A tryptophan lies amid the binding site on this target, an acyltransferase from Gammaproteobacteria. Its broad indole ring shares the surface with nonpolar side chains, arginines and glycine-rich loops.

Target sequence: MRKFSYFGEGADFRLGAYAIETSRISLGKNVVIRPGTMLFASPQSDLSIQISIEENAMLGSGVHIYVSNHAFNDVTRPIIQQGHQDVKPVCIGKGAWIGANAIILPGVSIGENSVVGAGSVVTRSIPPRVVACGNPAKIVKRLDDEAC

Starting minibinder, 94 residues: GRRVQRMVRELVRTREFRRLFRLFSPAQRREARRLVRRLLNNPNATNFRALEFLEDLYLMAHAAGDPAAMEAAAEVQVAFVSRFGKEDGFFENH

Backbone model:
């Protein structure tokens, strides 16, 4: 039986979603993870939490989250030496919406109440209350603007 | 909720949604209408149901390998969040 580091009240890890190293993943209250989404934490680090999906965040279908860019193709060194230094945690902020098929690369934080458009590749952290889209994702709208 | 019904009624009248709808095949239009009706007939629908609907529109375009429809669907997502993302509770799952 696999257990998440934290599995918040009302969190819904839908059938067809996948996660590895779940003891290094925290799911906040009322989080929804839709089918086909894959959370790839790494065994190669001392970090206790590598993927944090905060309260009310929603991951659409087919989202991929990575914490390591390291391809284990250096056979001359132990994996612990290679992976320990390459792990960069990911945080999906409170209320964030990650659109279908988006890819979140290592070390990225998505700010509170921000939206990542479907099919985007997020290579750098996104501030709160914006909409970002594209490959690489760019901010296309700020939700804090005084539009009155 | 009734808020979701209002948001969906307003969305289907936007330029962005109408453009996507015109790009869809007849089969895709039938499915889109079904999804809209399902939301409009559910007064208890949560905000996340509206987001799932928008993702389903994108996924229909993606499955067809239709880049113009995929771009149009992403624009519908942006339009939706731009119009309604400042409302209290929009980013809460309830």
């Amino acid at each position: 039986m696999r257990k998440f580091s934290y599995f918040g009240e009302g969190a819904d890890f839908r059938l067809g979603a996948y996660a590895i190293e779940t003891s290094r993943i925290s799911l906040g209250k009322n989080v929804v993870i839709r089918p086909g989404t894959m959370l790839f934490a790494s065994p190669q680090s001392d970090l206790s939490i590598q993927i944090s999906i905060e309260e009310n965040a929603m991951l659409g279908s087919g989202v991929h989250i990575y914490v390591s860019n390291h391809a284990f193709n250096d056979v001359t060194r132990p994996i612990i030496q290679q992976g320990h230094q390459d792990v960069k945690p990911v945080c999906i902020g409170k209320g964030a919406w990650i659109g279908a098929n988006a890819i979140i690369l290592p070390g990225v934080s998505i700010g509170e109440n921000s939206v990542v458009g479907a099919g985007s590749v997020v290579t750098r952290s996104i501030p709160p209350r914006v909409v970002a889209c594209g490959n690489p994702a760019k901010i296309v709208k700020r939700l804090d603007d005084e539009a009155c | 909720g009734r808020r979701v019904q209002r948001m969906v009624r307003e969305l289907v009248r936007t330029r962005e949604f109408r453009r996507l709808f015109r790009l869809f095949s007849p089969a895709q239009r039938r499915e889109a209408r079904r999804l809209v009706r399902r939301l409009l007939n559910n007064p208890n629908a949560t905000n996340f149901r509206a987001l799932e609907f928008l993702e389903d529109l994108y996924l229909m375009a993606h499955a067809a390998g239709d880049p113009a429809a995929m771009e149009a669907a992403a624009e519908v997502q942006v339009a939706f969040v731009s119009r309604f993302g400042k409302e209290d509770g929009f980013f809460e799952n309830h």

Every structure and binding outcome described here is computed rather than measured. Each mutant makes one swap in the binder and is compared with the current lead, the best design so far.

## Mutant 1: Tyr58→Phe

Binder Tyr58, on helix 4, rests against target Ala118. Applied to the starting design, Tyr58→Phe is predicted to strongly disfavor binding. No reliable bound arrangement emerges. Only the hydroxyl is removed, so it probably matters, although the contacts do not show why.

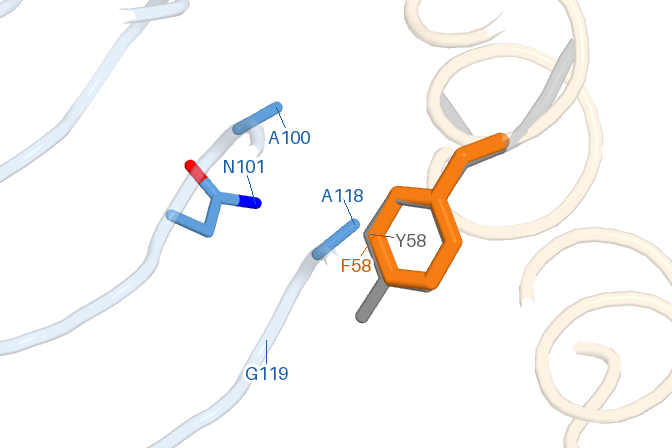
Tyr58→Phe overlaid on the earlier pose near target Asn101 and Ala118, with the old side chain gray, the new one orange and target residues blue. Here and below, any dashes link polar atoms that lie close in one sampled model; the text goes by what most predictions agree on, which may be fewer bonds.

## Mutant 2: Val78→Gly

On helix 5, binder Val78 touches target Val140. The predicted binding outlook for Val78→Gly is strongly negative. The binder cannot be placed with confidence. Glycine removes a nonpolar contact and may also loosen the helix.

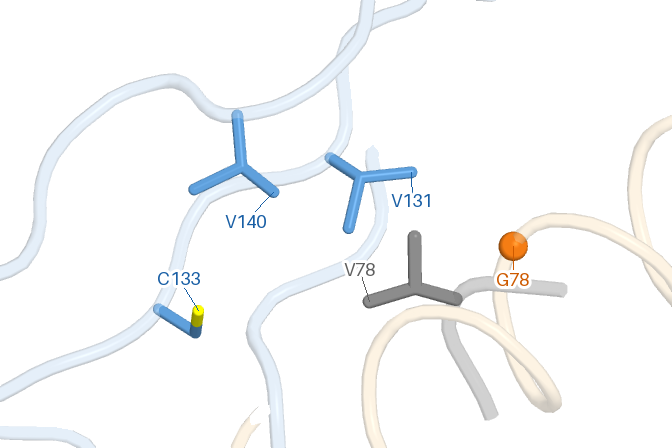
Val78→Gly beside target Val131, Cys133 and Val140.

## Mutant 3: Glu55→Asp

Binder Glu55, on helix 4, forms a salt bridge with target Arg34, lies against Gly60, Gly99 and Ala100, and hydrogen-bonds to the Ala100 backbone. With Glu55→Asp, the binder ends up binding better in the prediction, and this mutant becomes the current lead.

Aspartate keeps the salt bridge and backbone bond while adding hydrogen bonds to target Ser61. Being one carbon shorter, it seems to seat the same charge more neatly among these loops.

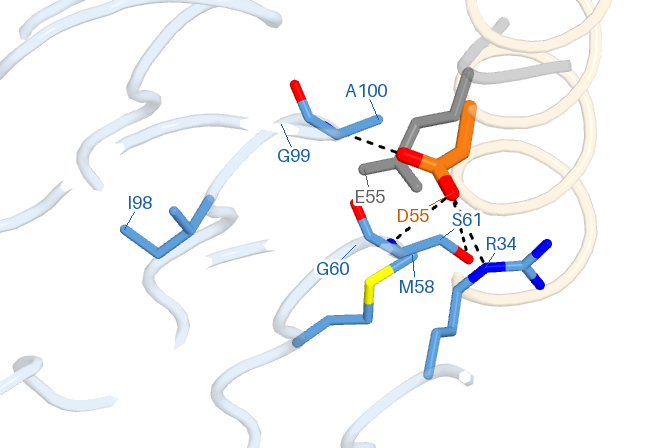
Glu55→Asp among target Arg34, Gly60, Ser61 and Ala100.

## Mutant 4: Val81→Met

Binder Val81, on helix 5, nestles among target Trp97, Val115, Val131 and Leu143. The computed verdict on Val81→Met is reduced binding. Methionine keeps only Trp97 and Val115, suggesting that compact, branched valine fits this patch better than a long, flexible chain.

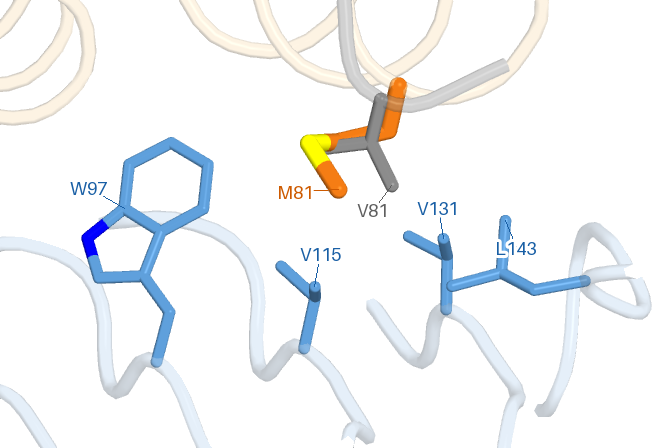
Val81→Met with target Trp97, Val115, Val131 and Leu143.

## Mutant 5: Ser82→Gln

In the current lead, Ser82 on helix 5 only grazes target Lys141. Carrying Ser82→Gln, the binder is expected to attach about as firmly as before, so serine stays. Glutamine lies more fully against Lys141, but contact with a flexible lysine may be worth little.

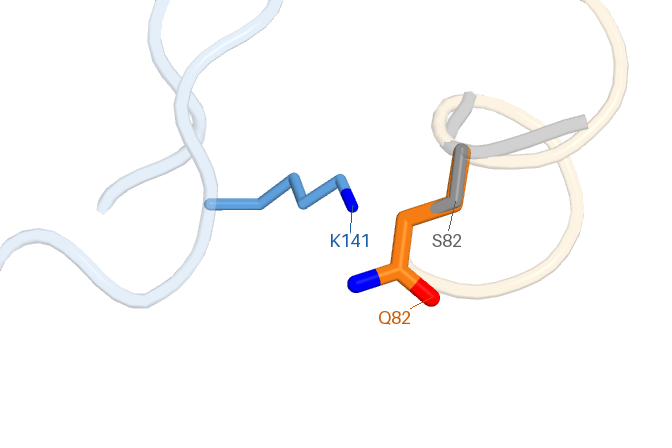
Ser82→Gln next to target Lys141.

## Mutant 6: Glu52→Phe

Binder Glu52, on helix 4, forms salt bridges with target Arg14 and Arg34. Applied to the current lead, Glu52→Phe is predicted to be binding-neutral and is not kept. The ring meets both arginines and target Val32 and Met58, so nonpolar packing plausibly offsets the lost charge pairing.

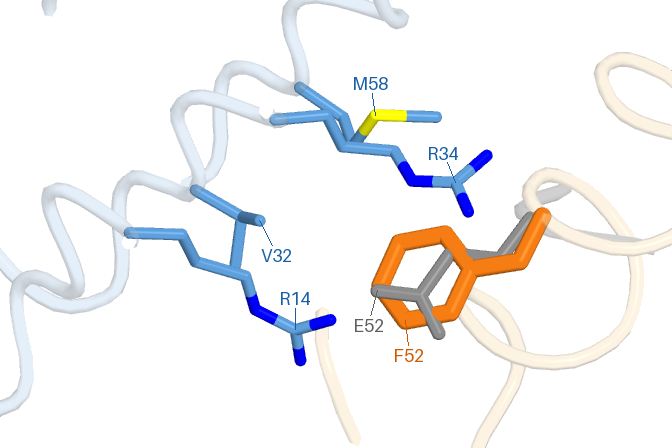
Glu52→Phe among target Arg14, Val32, Arg34 and Met58.

## Mutant 7: Asp55→Ala

Binder Asp55 pairs with target Arg34 and hydrogen-bonds to Ser61 and Ala100. For Asp55→Ala, the modelled binding outlook is sharply negative. No convincing complex forms, probably because a methyl group can replace none of the carboxylate's polar interactions.

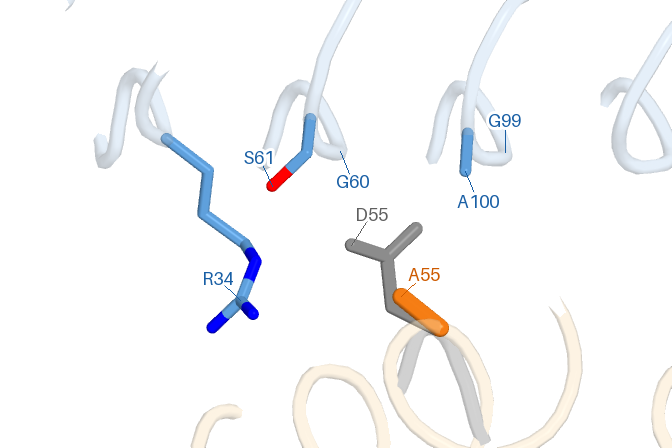
Asp55→Ala overlaid on the earlier pose near target Arg34, Ser61 and Ala100.

## Mutant 8: Leu54→Phe

Binder Leu54, on helix 4, leans on target Trp97. After Leu54→Phe, predicted binding ends up about as good as before, and leucine stays. Phenylalanine also meets Trp97, whose indole apparently accepts either an aliphatic or an aromatic neighbor.

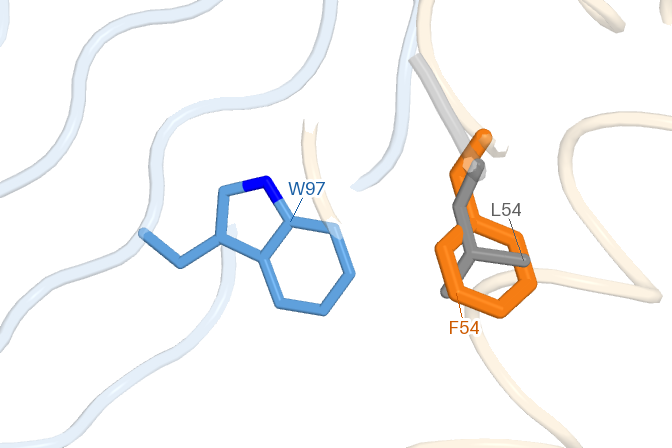
Leu54→Phe beside target Trp97.

## Mutant 9: Gly85→Ala

Binder Gly85, in the loop after helix 5, just brushes target Arg129. The predicted verdict on Gly85→Ala is improved binding, and the swap joins Asp55 in the current lead.

The new methyl group reaches target Leu143, while binder Asn93 gains hydrogen bonds to target Asn30 and Asn56. Alanine may help both by adding nonpolar contact and by restraining a flexible loop.

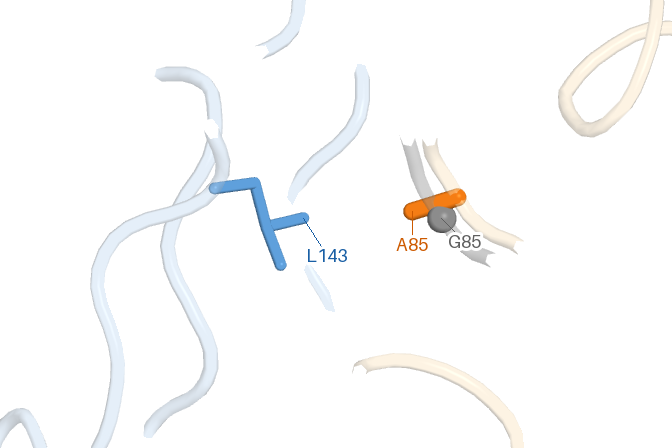
Gly85→Ala next to target Leu143.

## Mutant 10: Ala74→Val

Binder Ala74, on helix 5, has no consistent contact with the target. Carrying Ala74→Val, the binder is predicted to attach far more firmly, making this the current lead.

Valine reaches target Ala118 and Cys133. Its extra methyl groups probably fill space that alanine leaves empty, burying more nonpolar surface. Elsewhere, binder Glu52 loses its salt bridge to target Arg34 and gains contact with target Met58.

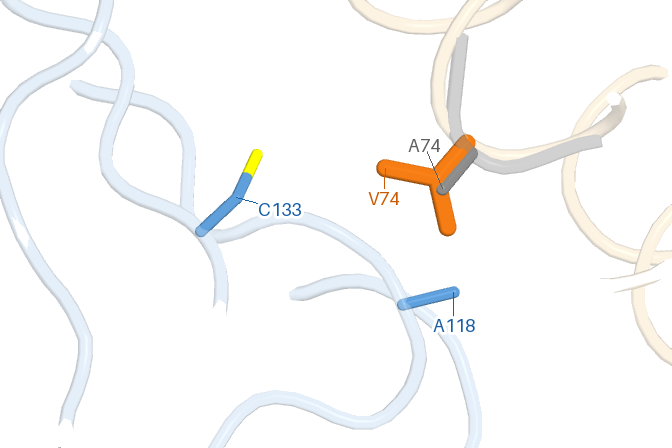
Ala74→Val with target Ala118 and Cys133.

## Mutant 11: Ala85→Ile

Binder Ala85 sits against target Leu143. The computed binding outlook for Ala85→Ile is strongly negative. Although larger, isoleucine hardly contacts Leu143, which suggests that the loop cannot seat a bulky, branched side chain there.

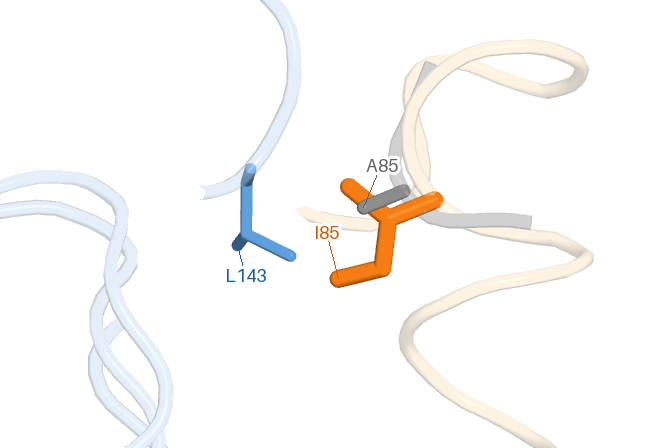
Ala85→Ile beside target Leu143.

## Mutant 12: Leu54→Arg

Binder Leu54 still rests on target Trp97. With Leu54→Arg, the binder ends up binding far worse in the prediction, and its placement becomes uncertain. Since leucine and phenylalanine both serve here, the likely cost is burying a charge at a nonpolar contact.

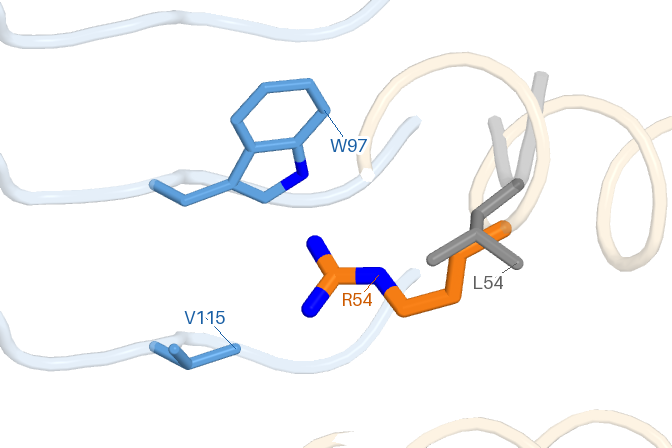
Leu54→Arg near target Trp97 and Val115.

## Mutant 13: Lys86→Asn

The binder's loop residue Lys86 makes only glancing contact with target Glu146. The modelled verdict on Lys86→Asn is essentially unchanged binding, so lysine stays. Asparagine touches target Asp144 instead; contacts near the end of the target chain may contribute little.

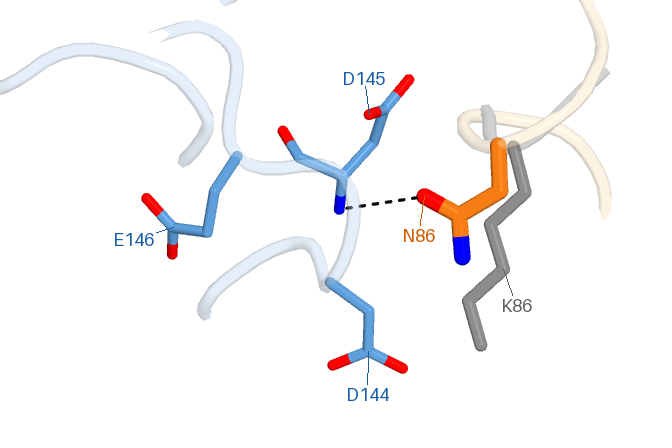
Lys86→Asn alongside target Asp144, Asp145 and Glu146.

## Mutant 14: Leu51→Met

Binder Leu51, on helix 4, contacts target Met58 and Trp97. Carrying Leu51→Met, the binder is expected to attach with similar firmness, and the swap is not kept. Methionine has the same partners, so either nonpolar chain seems adequate.

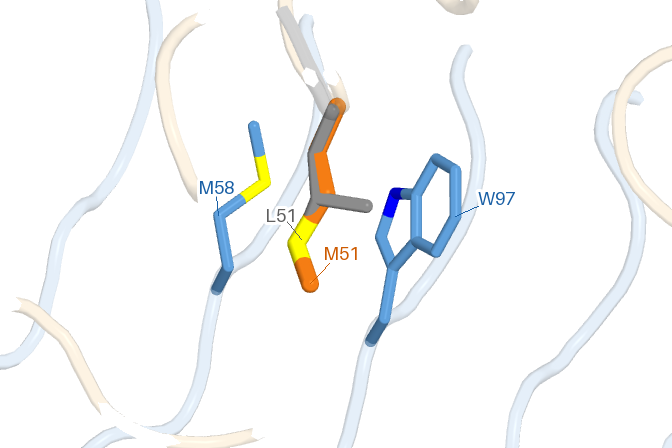
Leu51→Met with target Met58 and Trp97.

## Mutant 15: Asp55→Tyr

Binder Asp55 holds target Arg34 and the backbone of Ser61 and Ala100. Applied to the current lead, Asp55→Tyr heavily disfavors predicted binding. No dependable binding mode appears. Tyrosine lacks the charge and is probably too large for the space between these loops.

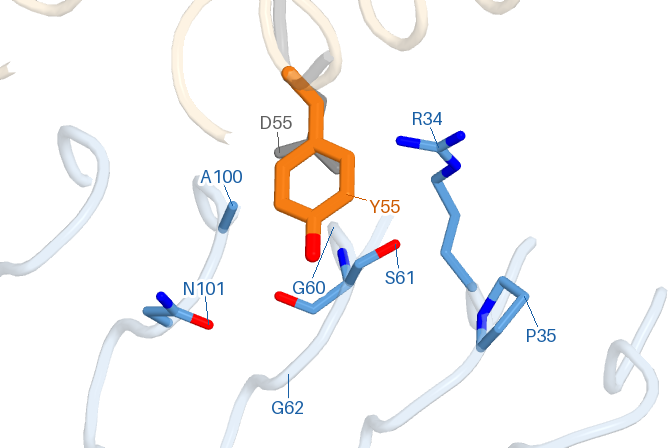
Asp55→Tyr overlaid on the earlier pose near target Arg34, Gly60, Ser61 and Ala100.

## Mutant 16: Tyr58→Leu

Binder Tyr58 now lies against target Asn101 and Ala118. The predicted binding outlook for Tyr58→Leu is very poor. Leucine retains only Ala118. Since phenylalanine also fares badly, this position seems to need tyrosine's full reach, including its polar tip.

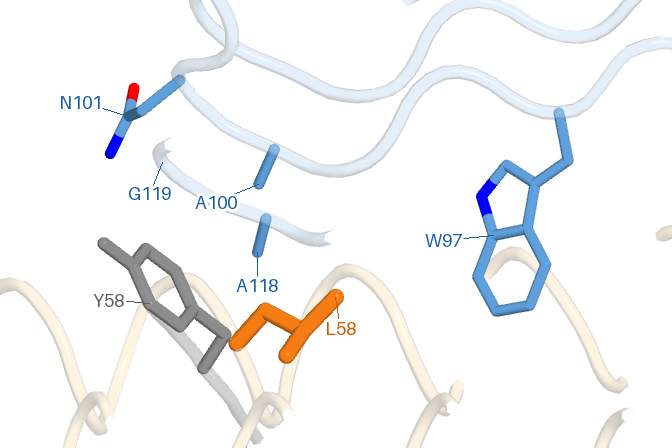
Tyr58→Leu near target Trp97, Asn101 and Ala118.

## Mutant 17: Asp55→Glu

Binder Asp55 links target Arg34 with the Ser61 and Ala100 backbone. With Asp55→Glu, which restores the starting residue, modelled binding ends up far worse.

Glutamate keeps the Ala100 bond and gains one to target Trp97, but loses Arg34 and Ser61. The extra carbon appears to carry the carboxylate past its best position, in line with mutant 3.

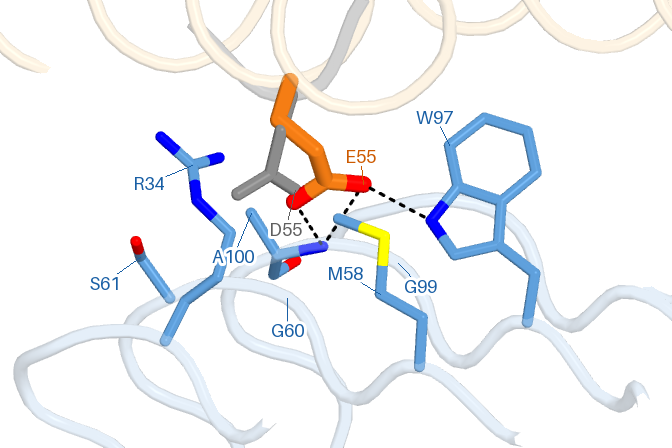
Asp55→Glu among target Arg34, Ser61, Trp97 and Ala100.

## What the predictions favor

The best design overall is mutant 10, which carries Glu55→Asp, Gly85→Ala and Ala74→Val. It has a confidently modelled interface and is predicted to bind far better than the start.

Final sequence: GRRVQRMVRELVRTREFRRLFRLFSPAQRREARRLVRRLLNNPNATNFRALEFLDDLYLMAHAAGDPAAMEAAVEVQVAFVSRFAKEDGFFENH

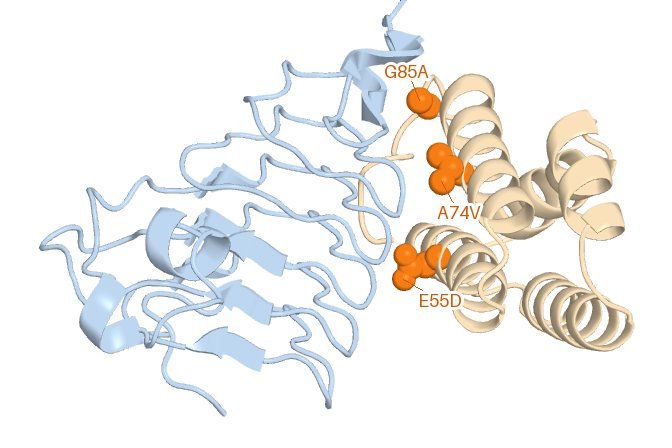
The final complex, with the target pale blue, the binder pale orange and side chains that differ from the start as orange spheres.

On binder helix 4, the predictions favor aspartate at 55, facing target Arg34 and the nearby loop backbone, and tyrosine at 58, against target Asn101 and Ala118. Binder positions 51 and 54 suit nonpolar side chains beside target Trp97, with some freedom of shape.

Further along the binder, they favor compact nonpolar residues: valine at 74 against target Ala118 and Cys133, valines at 78 and 81 on the neighboring hydrophobic surface, and alanine at 85 against target Leu143. Binder positions 52, 82 and 86 tolerate the swaps tried.

The changes to avoid in the binder are lengthening or removing the acid at 55, replacing tyrosine at 58, and placing arginine at 54, glycine at 78, a long chain at 81 or a bulky one at 85.